# Antibody Fv variants against 2-iminobutanoate/2-iminopropanoate deaminase

Target, 2-iminobutanoate/2-iminopropanoate deaminase from Eubacteriales: MEFKKEKVYTPLAATPTHNVSQAIKYGNLVFVSGMVGEDENEVLKEGLEAQCEQAFINMKNVLEAAGSSLEKVLFCQIFIAKREDRAIANEVWDRFFLNMDVGPARYTVVAPTVAEPYLFEITCVAGV

Starting Fv, numbered sequentially along the heavy (H:) and light (L:) chains: VH: QITLKESGPTLVKPTQTLTLTCTVSGFSVSDYVIHWIRQPPGKALEWLGVIFGNGKTKYNAAFMSRLTITKDNSKNQVVLTMNNMDPVDTATYYCARANADTNSYDYWGQGTLVTVSS VL: DIQMTQSPSSLSASVGDRVTITCKASQDIFIRFAWYQQKPGKAPKLLIYDATKRHTGVPDRFSGSGYGTDFTFTISSLQPEDIATYFCQQGARLPVTFGQGTKLEIK

Predicted structure:
Amino acid sequence: MEFKKEKVYTPLAATPTHNVSQAIKYGNLVFVSGMVGEDENEVLKEGLEAQCEQAFINMKNVLEAAGSSLEKVLFCQIFIAKREDRAIANEVWDRFFLNMDVGPARYTVVAPTVAEPYLFEITCVAGV
Amino acid sequence: QITLKESGPTLVKPTQTLTLTCTVSGFSVSDYVIHWIRQPPGKALEWLGVIFGNGKTKYNAAFMSRLTITKDNSKNQVVLTMNNMDPVDTATYYCARANADTNSYDYWGQGTLVTVSS
Amino acid sequence: DIQMTQSPSSLSASVGDRVTITCKASQDIFIRFAWYQQKPGKAPKLLIYDATKRHTGVPDRFSGSGYGTDFTFTISSLQPEDIATYFCQQGARLPVTFGQGTKLEIK
Repeated sequence: MEFKKEKVYTPLAATPTHNVSQAIKYGNLVFVSGMVGEDENEVLKEGLEAQCEQAFINMKNVLEAAGSSLEKVLFCQIFIAKREDRAIANEVWDRFFLNMDVGPARYTVVAPTVAEPYLFEITCVAGV
Repeated sequence: QITLKESGPTLVKPTQTLTLTCTVSGFSVSDYVIHWIRQPPGKALEWLGVIFGNGKTKYNAAFMSRLTITKDNSKNQVVLTMNNMDPVDTATYYCARANADTNSYDYWGQGTLVTVSS
Repeated sequence: DIQMTQSPSSLSASVGDRVTITCKASQDIFIRFAWYQQKPGKAPKLLIYDATKRHTGVPDRFSGSGYGTDFTFTISSLQPEDIATYFCQQGARLPVTFGQGTKLEIK
């Protein structure tokens, strides 16, 4: 079967800069760009918990625009700016996957984000 | 079509054990998350617990010492067991399917009223 | 546990009226919030999920708004079939908790 790269866009998540797509759909897979705690108006939420929450909301909106959903997420990468923030990030994760029977695979690291006020970033691969 | 139906005794005596069965059609309990929720007459709904498709459970701490939720994938059933029933446990008991994306309950059983009295 | 406090506890309105019900959460629950309708002797029916989105088949007159701790449910033009108890639910943290309900009656 031959697949084509398809751009995914929704106004319900932050506008991409540079030549970057919010997600790419290829066959029955969706590859979502890193999502941070900025809402659709590019307002960064204040504090770790609010940023985590907003990043997940952005990812959910992008997945839905691709014909996918949180239930179809296969693999996530999570980047946390500070080691001590892992517990809060996991609490938000648990709330978004609370009713998920089979949760996604996950890779979590502590790494500098693109700028100091950004505390959390998540990306994923999902089915359609 | 998706359905859930609660079955079991409608009258139990104080100290007895309640066993309710949620029978599901239109989906497999191995693939979806099922919650038990009760409503005392004229009062707010109270969440009891949840069982996941893989059989893992979580319970409301207020009931955890006397509550067990199990399932039988071959019969497509989820079973609630609650020990040491008391008149305050009189309520309509529901099983419900949670939506994984929203954490809301889009499908409910019709409910079964369980009265606890001597 | 997160307490969900609804206001008012009961409400009487005429057909055609705009009806508003509020719900407050004791902690930030962001958007993980739902509204249900329950008629006597029946199971709850989901109306609004994610605070603002209508569930499939729910008429346009039903709407929800809010984020964080303060949430509002509105019926833009009350119909006779809307007589029921309405209640809110948070799904942000376990245990799942519900408001005590608002009984809606026709004058």

All complexes were modelled, and the binding outcomes were predicted from them rather than measured.

## 1. H:Ala98→Ile

For the H:Ala98→Ile candidate, the predicted strength of binding grew. Both side chains at this CDR-H3 position rested against Asn99 in a target loop. The larger isoleucine probably filled that space better, although nearby packing by H:Val33, H:Ala100 and H:Asn103 was reduced. This candidate became the baseline, the design on which further edits were made.

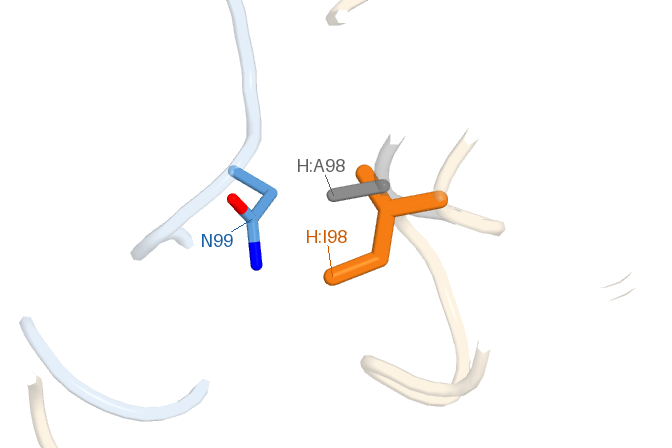
H:Ala98→Ile beside target Asn99, with the old side chain gray, the new one orange and the target blue. Dashes in these pictures mark polar contacts in a single prediction; only those that persist from model to model count as bonds in the text.

## 2. H:Gly53→Ile + L:Arg93→Lys

With H:Gly53→Ile + L:Arg93→Lys, computed affinity was far lower than the baseline's. The backbone of H:Gly53 in CDR-H2 had hydrogen-bonded to target Asp101, while L:Arg93 in CDR-L3 had formed a salt bridge with target Glu49. The candidate could not be placed reliably on the target. Isoleucine may have strained the loop, or lysine may have paired less well, but the effects could not be separated. Neither edit was kept.

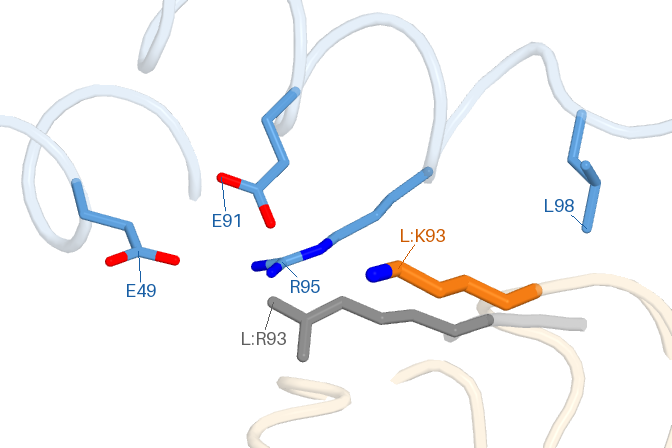
L:Arg93→Lys with target Glu49, Glu91, Arg95 and Leu98.

## 3. L:Arg93→Trp

L:Arg93→Trp greatly weakened predicted binding. Arginine had paired with target Glu49 and lain against target Arg95, despite their shared positive charge. No dependable model of the tryptophan complex emerged, so a poor fit for the rigid, bulky ring was only a possible explanation. Arginine stayed.

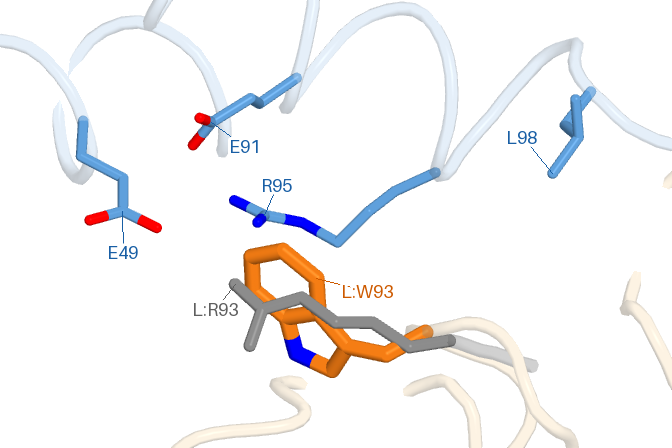
L:Arg93→Trp with target Glu49, Glu91, Arg95 and Leu98.

## 4. L:Asp50→Tyr

With L:Asp50→Tyr on the binder, modelled affinity decreased sharply relative to the baseline. The CDR-L2 aspartate had made a salt bridge with target Lys60, though it also sat near the like charge of target Glu64. The candidate's binding geometry was uncertain. Exchanging a compact counter-charge for a large neutral ring plausibly cost more than any relief of repulsion, and the edit was dropped.

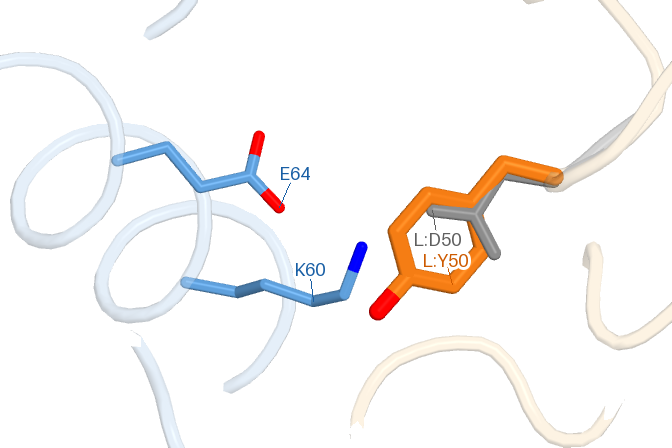
L:Asp50→Tyr laid onto the earlier design's pose, with target Lys60 and Glu64.

## 5. H:Asn54→Ser

For H:Asn54→Ser, the expected strength of binding rose. Asparagine in CDR-H2 had held target Asp101 through a backbone hydrogen bond. Serine kept that bond and added one from its side chain, while H:Phe52 gained packing against target Met100. The short hydroxyl appeared better positioned for the carboxylate than the longer amide. The edit joined the baseline.

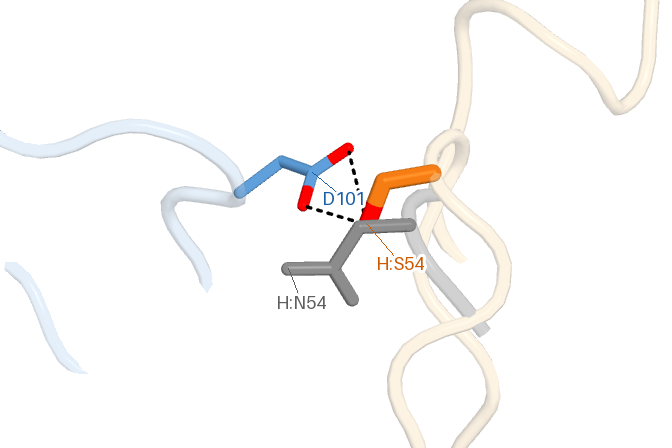
H:Asn54→Ser beside target Asp101.

## 6. H:Ala100→Leu + L:Phe30→Asp

Predicted affinity for H:Ala100→Leu + L:Phe30→Asp was much lower than for the baseline. H:Ala100 in CDR-H3 had touched target Asn99 and Met100, and L:Phe30 in CDR-L1 had covered target Glu49, Ala50, Glu53 and Arg95. The new contacts could not be established. Leucine may have crowded the target loop, and aspartate may have been repelled by the glutamates; either could have caused the loss. Both edits were discarded.

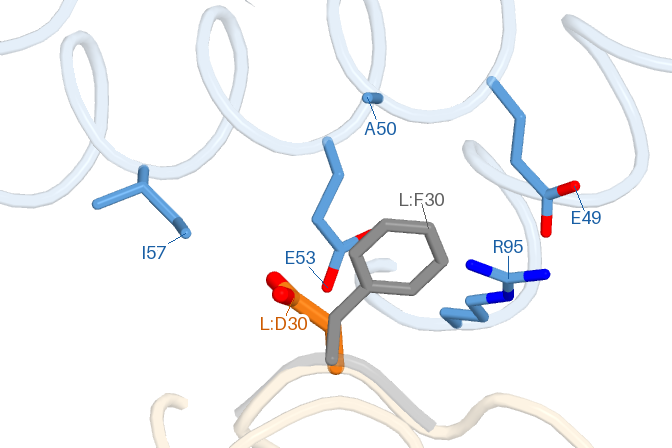
L:Phe30→Asp with target Glu49, Ala50, Glu53, Ile57 and Arg95.

## 7. L:Leu94→Ile

L:Leu94→Ile had little effect on computed binding. Either residue at this CDR-L3 position made hydrophobic contact with target Leu98, suggesting that the contact was insensitive to where a side chain of this size branched. The baseline retained leucine.

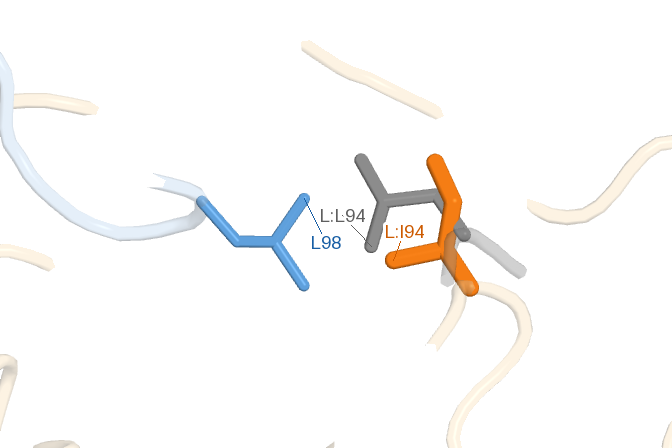
L:Leu94→Ile beside target Leu98.

## 8. H:Ala100→Lys

With H:Ala100→Lys, predicted affinity decreased relative to the baseline. Lysine kept alanine's contact with target Met100 and reached target Glu71 to form a salt bridge, but no longer touched target Asn99. The charge pair perhaps failed to repay the lost close fit and the cost of ordering a long, flexible side chain. Alanine stayed.

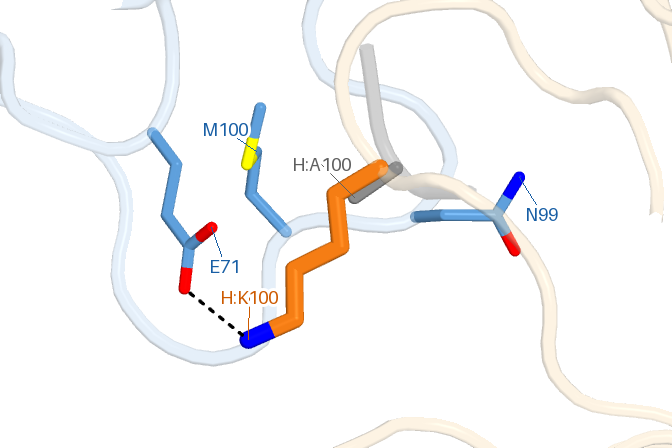
H:Ala100→Lys with target Glu71, Asn99 and Met100.

## 9. H:His35→Thr + H:Ile98→Leu

For H:His35→Thr + H:Ile98→Leu, the modelled strength of binding shrank drastically. Both positions had engaged target Asn99, H:His35 in CDR-H1 by a hydrogen bond and H:Ile98 by packing. The candidate had no trustworthy bound arrangement. Threonine may have been too short for the bond, or leucine poorly shaped for the space, but neither was tested alone. The baseline was unchanged.

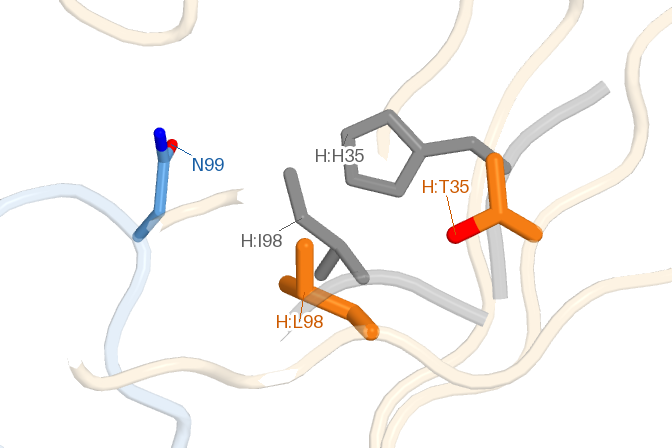
H:His35→Thr + H:Ile98→Leu around target Asn99.

## 10. L:Arg32→His + L:Leu94→Phe

With L:Arg32→His + L:Leu94→Phe, computed affinity was far higher than the baseline's. In the baseline, L:Arg32 in CDR-L1 had touched target Phe96 while sitting near the like charge of target Lys60. Histidine hydrogen-bonded to target Glu53 and lay against target Arg95 and Phe96. L:Phe94 preserved the contact with target Leu98, and L:Arg93 was no longer close to target Arg95.

Less repulsion, the new hydrogen bond and a broader hydrophobic surface may all have helped, so neither edit could take sole credit. Both entered the baseline.

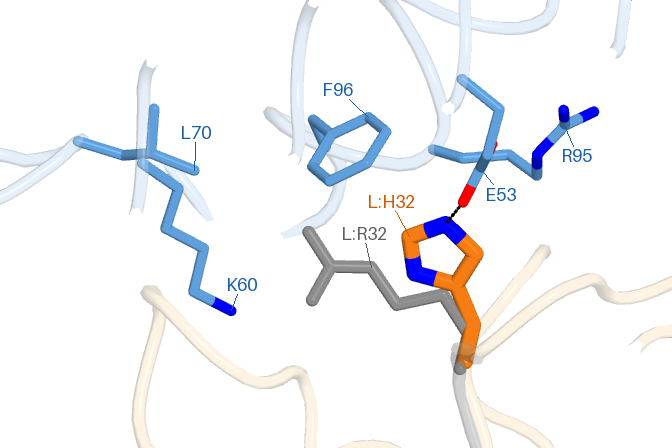
L:Arg32→His with target Glu53, Lys60, Leu70, Arg95 and Phe96.

## 11. L:Arg93→Glu

L:Arg93→Glu left predicted binding about the same. In this baseline, arginine lacked its earlier salt bridge and only grazed target Leu98, as did glutamate. Elsewhere, H:Asp101 gained a hydrogen bond to target Ser69. Position L:93 now seemed peripheral enough to accept a flexible side chain of either charge, although tryptophan had fared badly in an earlier background. The edit was not adopted.

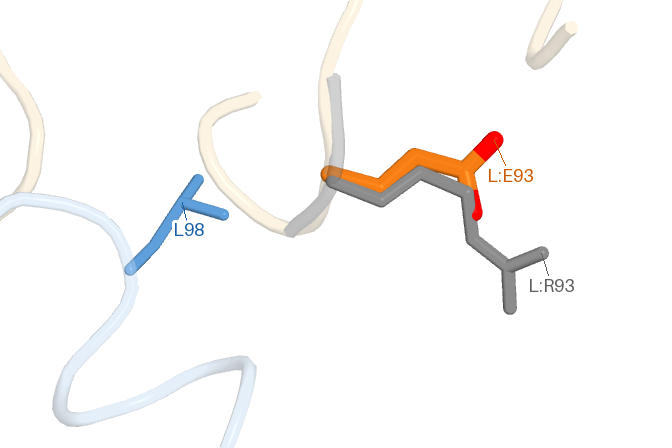
L:Arg93→Glu beside target Leu98.

## 12. L:Phe30→Leu

With L:Phe30→Leu on the binder, expected affinity fell below the baseline's. Leucine still reached target Glu49, Glu53 and Arg95, but not Ala50. Target Glu53 lost its hydrogen bond to L:His32 and bonded to the L:Ile31 backbone instead, while L:Asp28 came near the like charge of target Glu49. The aromatic ring probably helped seat CDR-L1 on this helical surface, and it was retained.

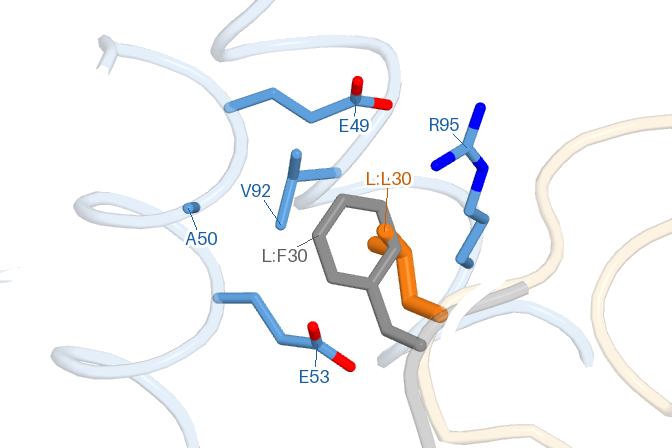
L:Phe30→Leu with target Glu49, Ala50, Glu53, Val92 and Arg95.

## 13. L:His32→Leu

For L:His32→Leu, the predicted strength of binding declined. Leucine maintained packing with target Arg95 and Phe96 but could not hydrogen-bond to target Glu53. L:Asp28 also approached the negative charges of target Glu49 and Glu53, and L:Phe30 exchanged contact with target Ala50 for Phe96. Hydrophobic packing alone apparently did not replace a compact polar ring, so histidine stayed.

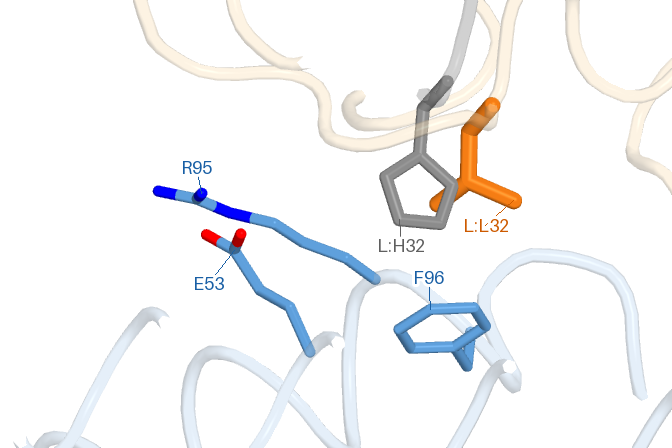
L:His32→Leu with target Glu53, Arg95 and Phe96.

## 14. H:Asp101→Ser

Modelled affinity for H:Asp101→Ser was similar to the baseline's. The CDR-H3 aspartate had hydrogen-bonded to the backbone of target Leu70 and Glu71, and through its own backbone to target Lys60. Serine preserved these bonds, removed the like-charge pairing with Glu71, and added bonds to target Ser69 and Glu71.

Those gains may have been offset as L:Asp50 neared target Glu64 and H:Asn103 lost contact with target Leu98. The edit was not carried forward.

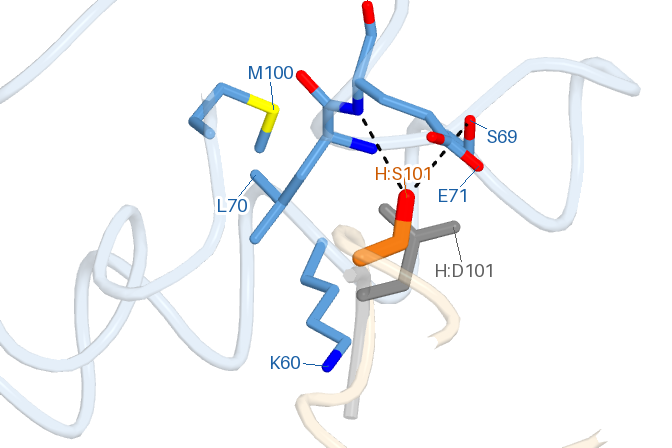
H:Asp101→Ser with target Lys60, Ser69, Leu70, Glu71 and Met100.

## 15. H:Phe52→Trp

H:Phe52→Trp made no appreciable difference to predicted binding. Phenylalanine in CDR-H2 had lain across target Asn99, Met100 and Asp101. Tryptophan gave up the Met100 packing but hydrogen-bonded to the target backbone at Asn99 and Met100. This looked like an even trade between aromatic residues, and the baseline kept phenylalanine.

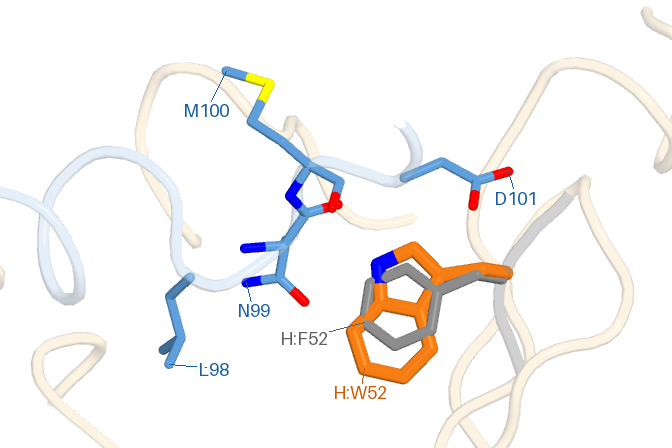
H:Phe52→Trp with target Leu98, Asn99, Met100 and Asp101.

## 16. H:Phe52→Asn + H:Asn103→Gln

With H:Phe52→Asn + H:Asn103→Gln, computed affinity dropped steeply relative to the baseline. H:Asn52 merely brushed target Asp101, leaving the ring's broad contact unreplaced. In CDR-H3, H:Gln103 still bonded to target Asn99, but its bond to the target backbone moved from Arg95 to Phe96, and its packing from Leu98 to Asn99. H:Ser54 also lost its side-chain bond to target Asp101.

The hold on this loop had probably loosened, though each edit's share was unresolved. Neither was kept.

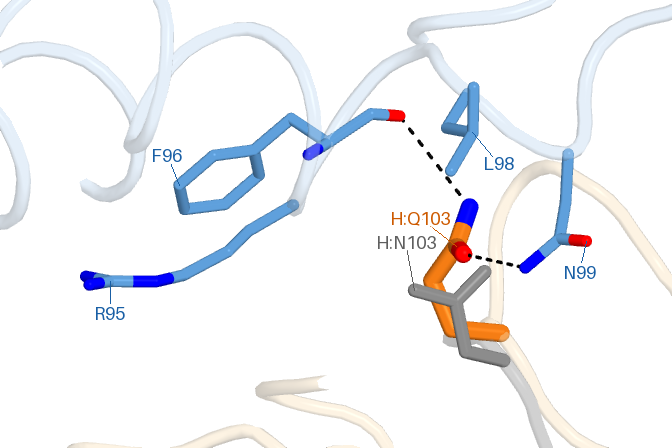
H:Asn103→Gln with target Arg95, Phe96, Leu98 and Asn99.

## 17. H:Asp101→Ser + L:His32→Trp

H:Asp101→Ser + L:His32→Trp severely weakened predicted binding. Serine again preserved the backbone interactions and bonded to target Ser69. Tryptophan lay against target Lys60, Arg95 and Phe96 without histidine's bond to target Glu53. L:Phe30 lost contact with target Ala50, as did L:Ala92 with target Arg95.

Because the serine edit alone had been neutral, tryptophan was the likelier cause, perhaps displacing its neighbours through bulk. The baseline stood.

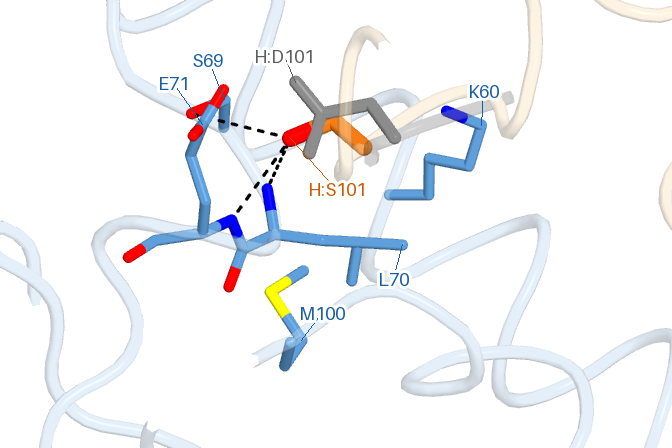
H:Asp101→Ser with target Lys60, Ser69, Leu70, Glu71 and Met100.

## Final design

Candidate 10 ranked best, with predicted binding far stronger than the starting design's. It carried H:Asn54→Ser + H:Ala98→Ile + L:Arg32→His + L:Leu94→Phe, and its interface was modelled with confidence.

Final sequence: VH: QITLKESGPTLVKPTQTLTLTCTVSGFSVSDYVIHWIRQPPGKALEWLGVIFGSGKTKYNAAFMSRLTITKDNSKNQVVLTMNNMDPVDTATYYCARINADTNSYDYWGQGTLVTVSS VL: DIQMTQSPSSLSASVGDRVTITCKASQDIFIHFAWYQQKPGKAPKLLIYDATKRHTGVPDRFSGSGYGTDFTFTISSLQPEDIATYFCQQGARFPVTFGQGTKLEIK

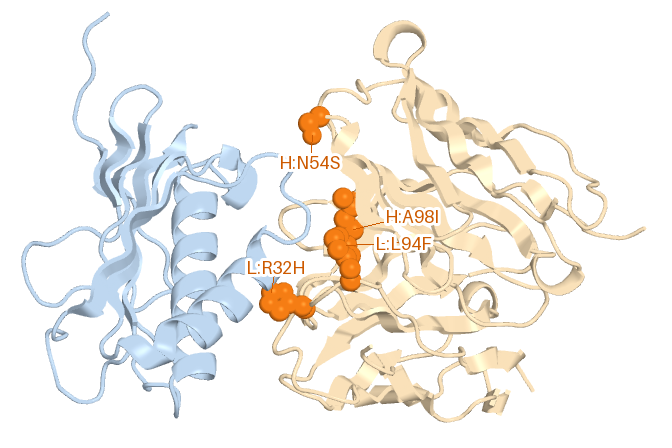
The whole final complex, with the target pale blue, the binder pale orange and side chains that differ from the start as orange spheres.

## What this target wants from a binder

Around the target loop from Leu98 to Asp101, the predictions favored close packing combined with short polar side chains. Target Asn99 was met by hydrophobic H:Ile98 and hydrogen bonds from H:His35 and H:Asn103. The loop also suited an aromatic at H:52, a hydroxyl at H:54 beside H:Gly53, a small residue at H:100 and a hydrophobic one at L:94.

On the target helices, the predictions favored an aromatic ring at L:30, a compact hydrogen-bonding ring at L:32 for target Glu53, and an acid at L:50 opposite target Lys60. Aspartate or serine served at H:101, and either charge at L:93 in the final background.

The models argued against tryptophan at L:32 or L:93, tyrosine at L:50, lysine at H:100, and leucine at L:30 or L:32. An added salt bridge or hydrogen bond did not reliably raise predicted affinity when existing packing was lost with it.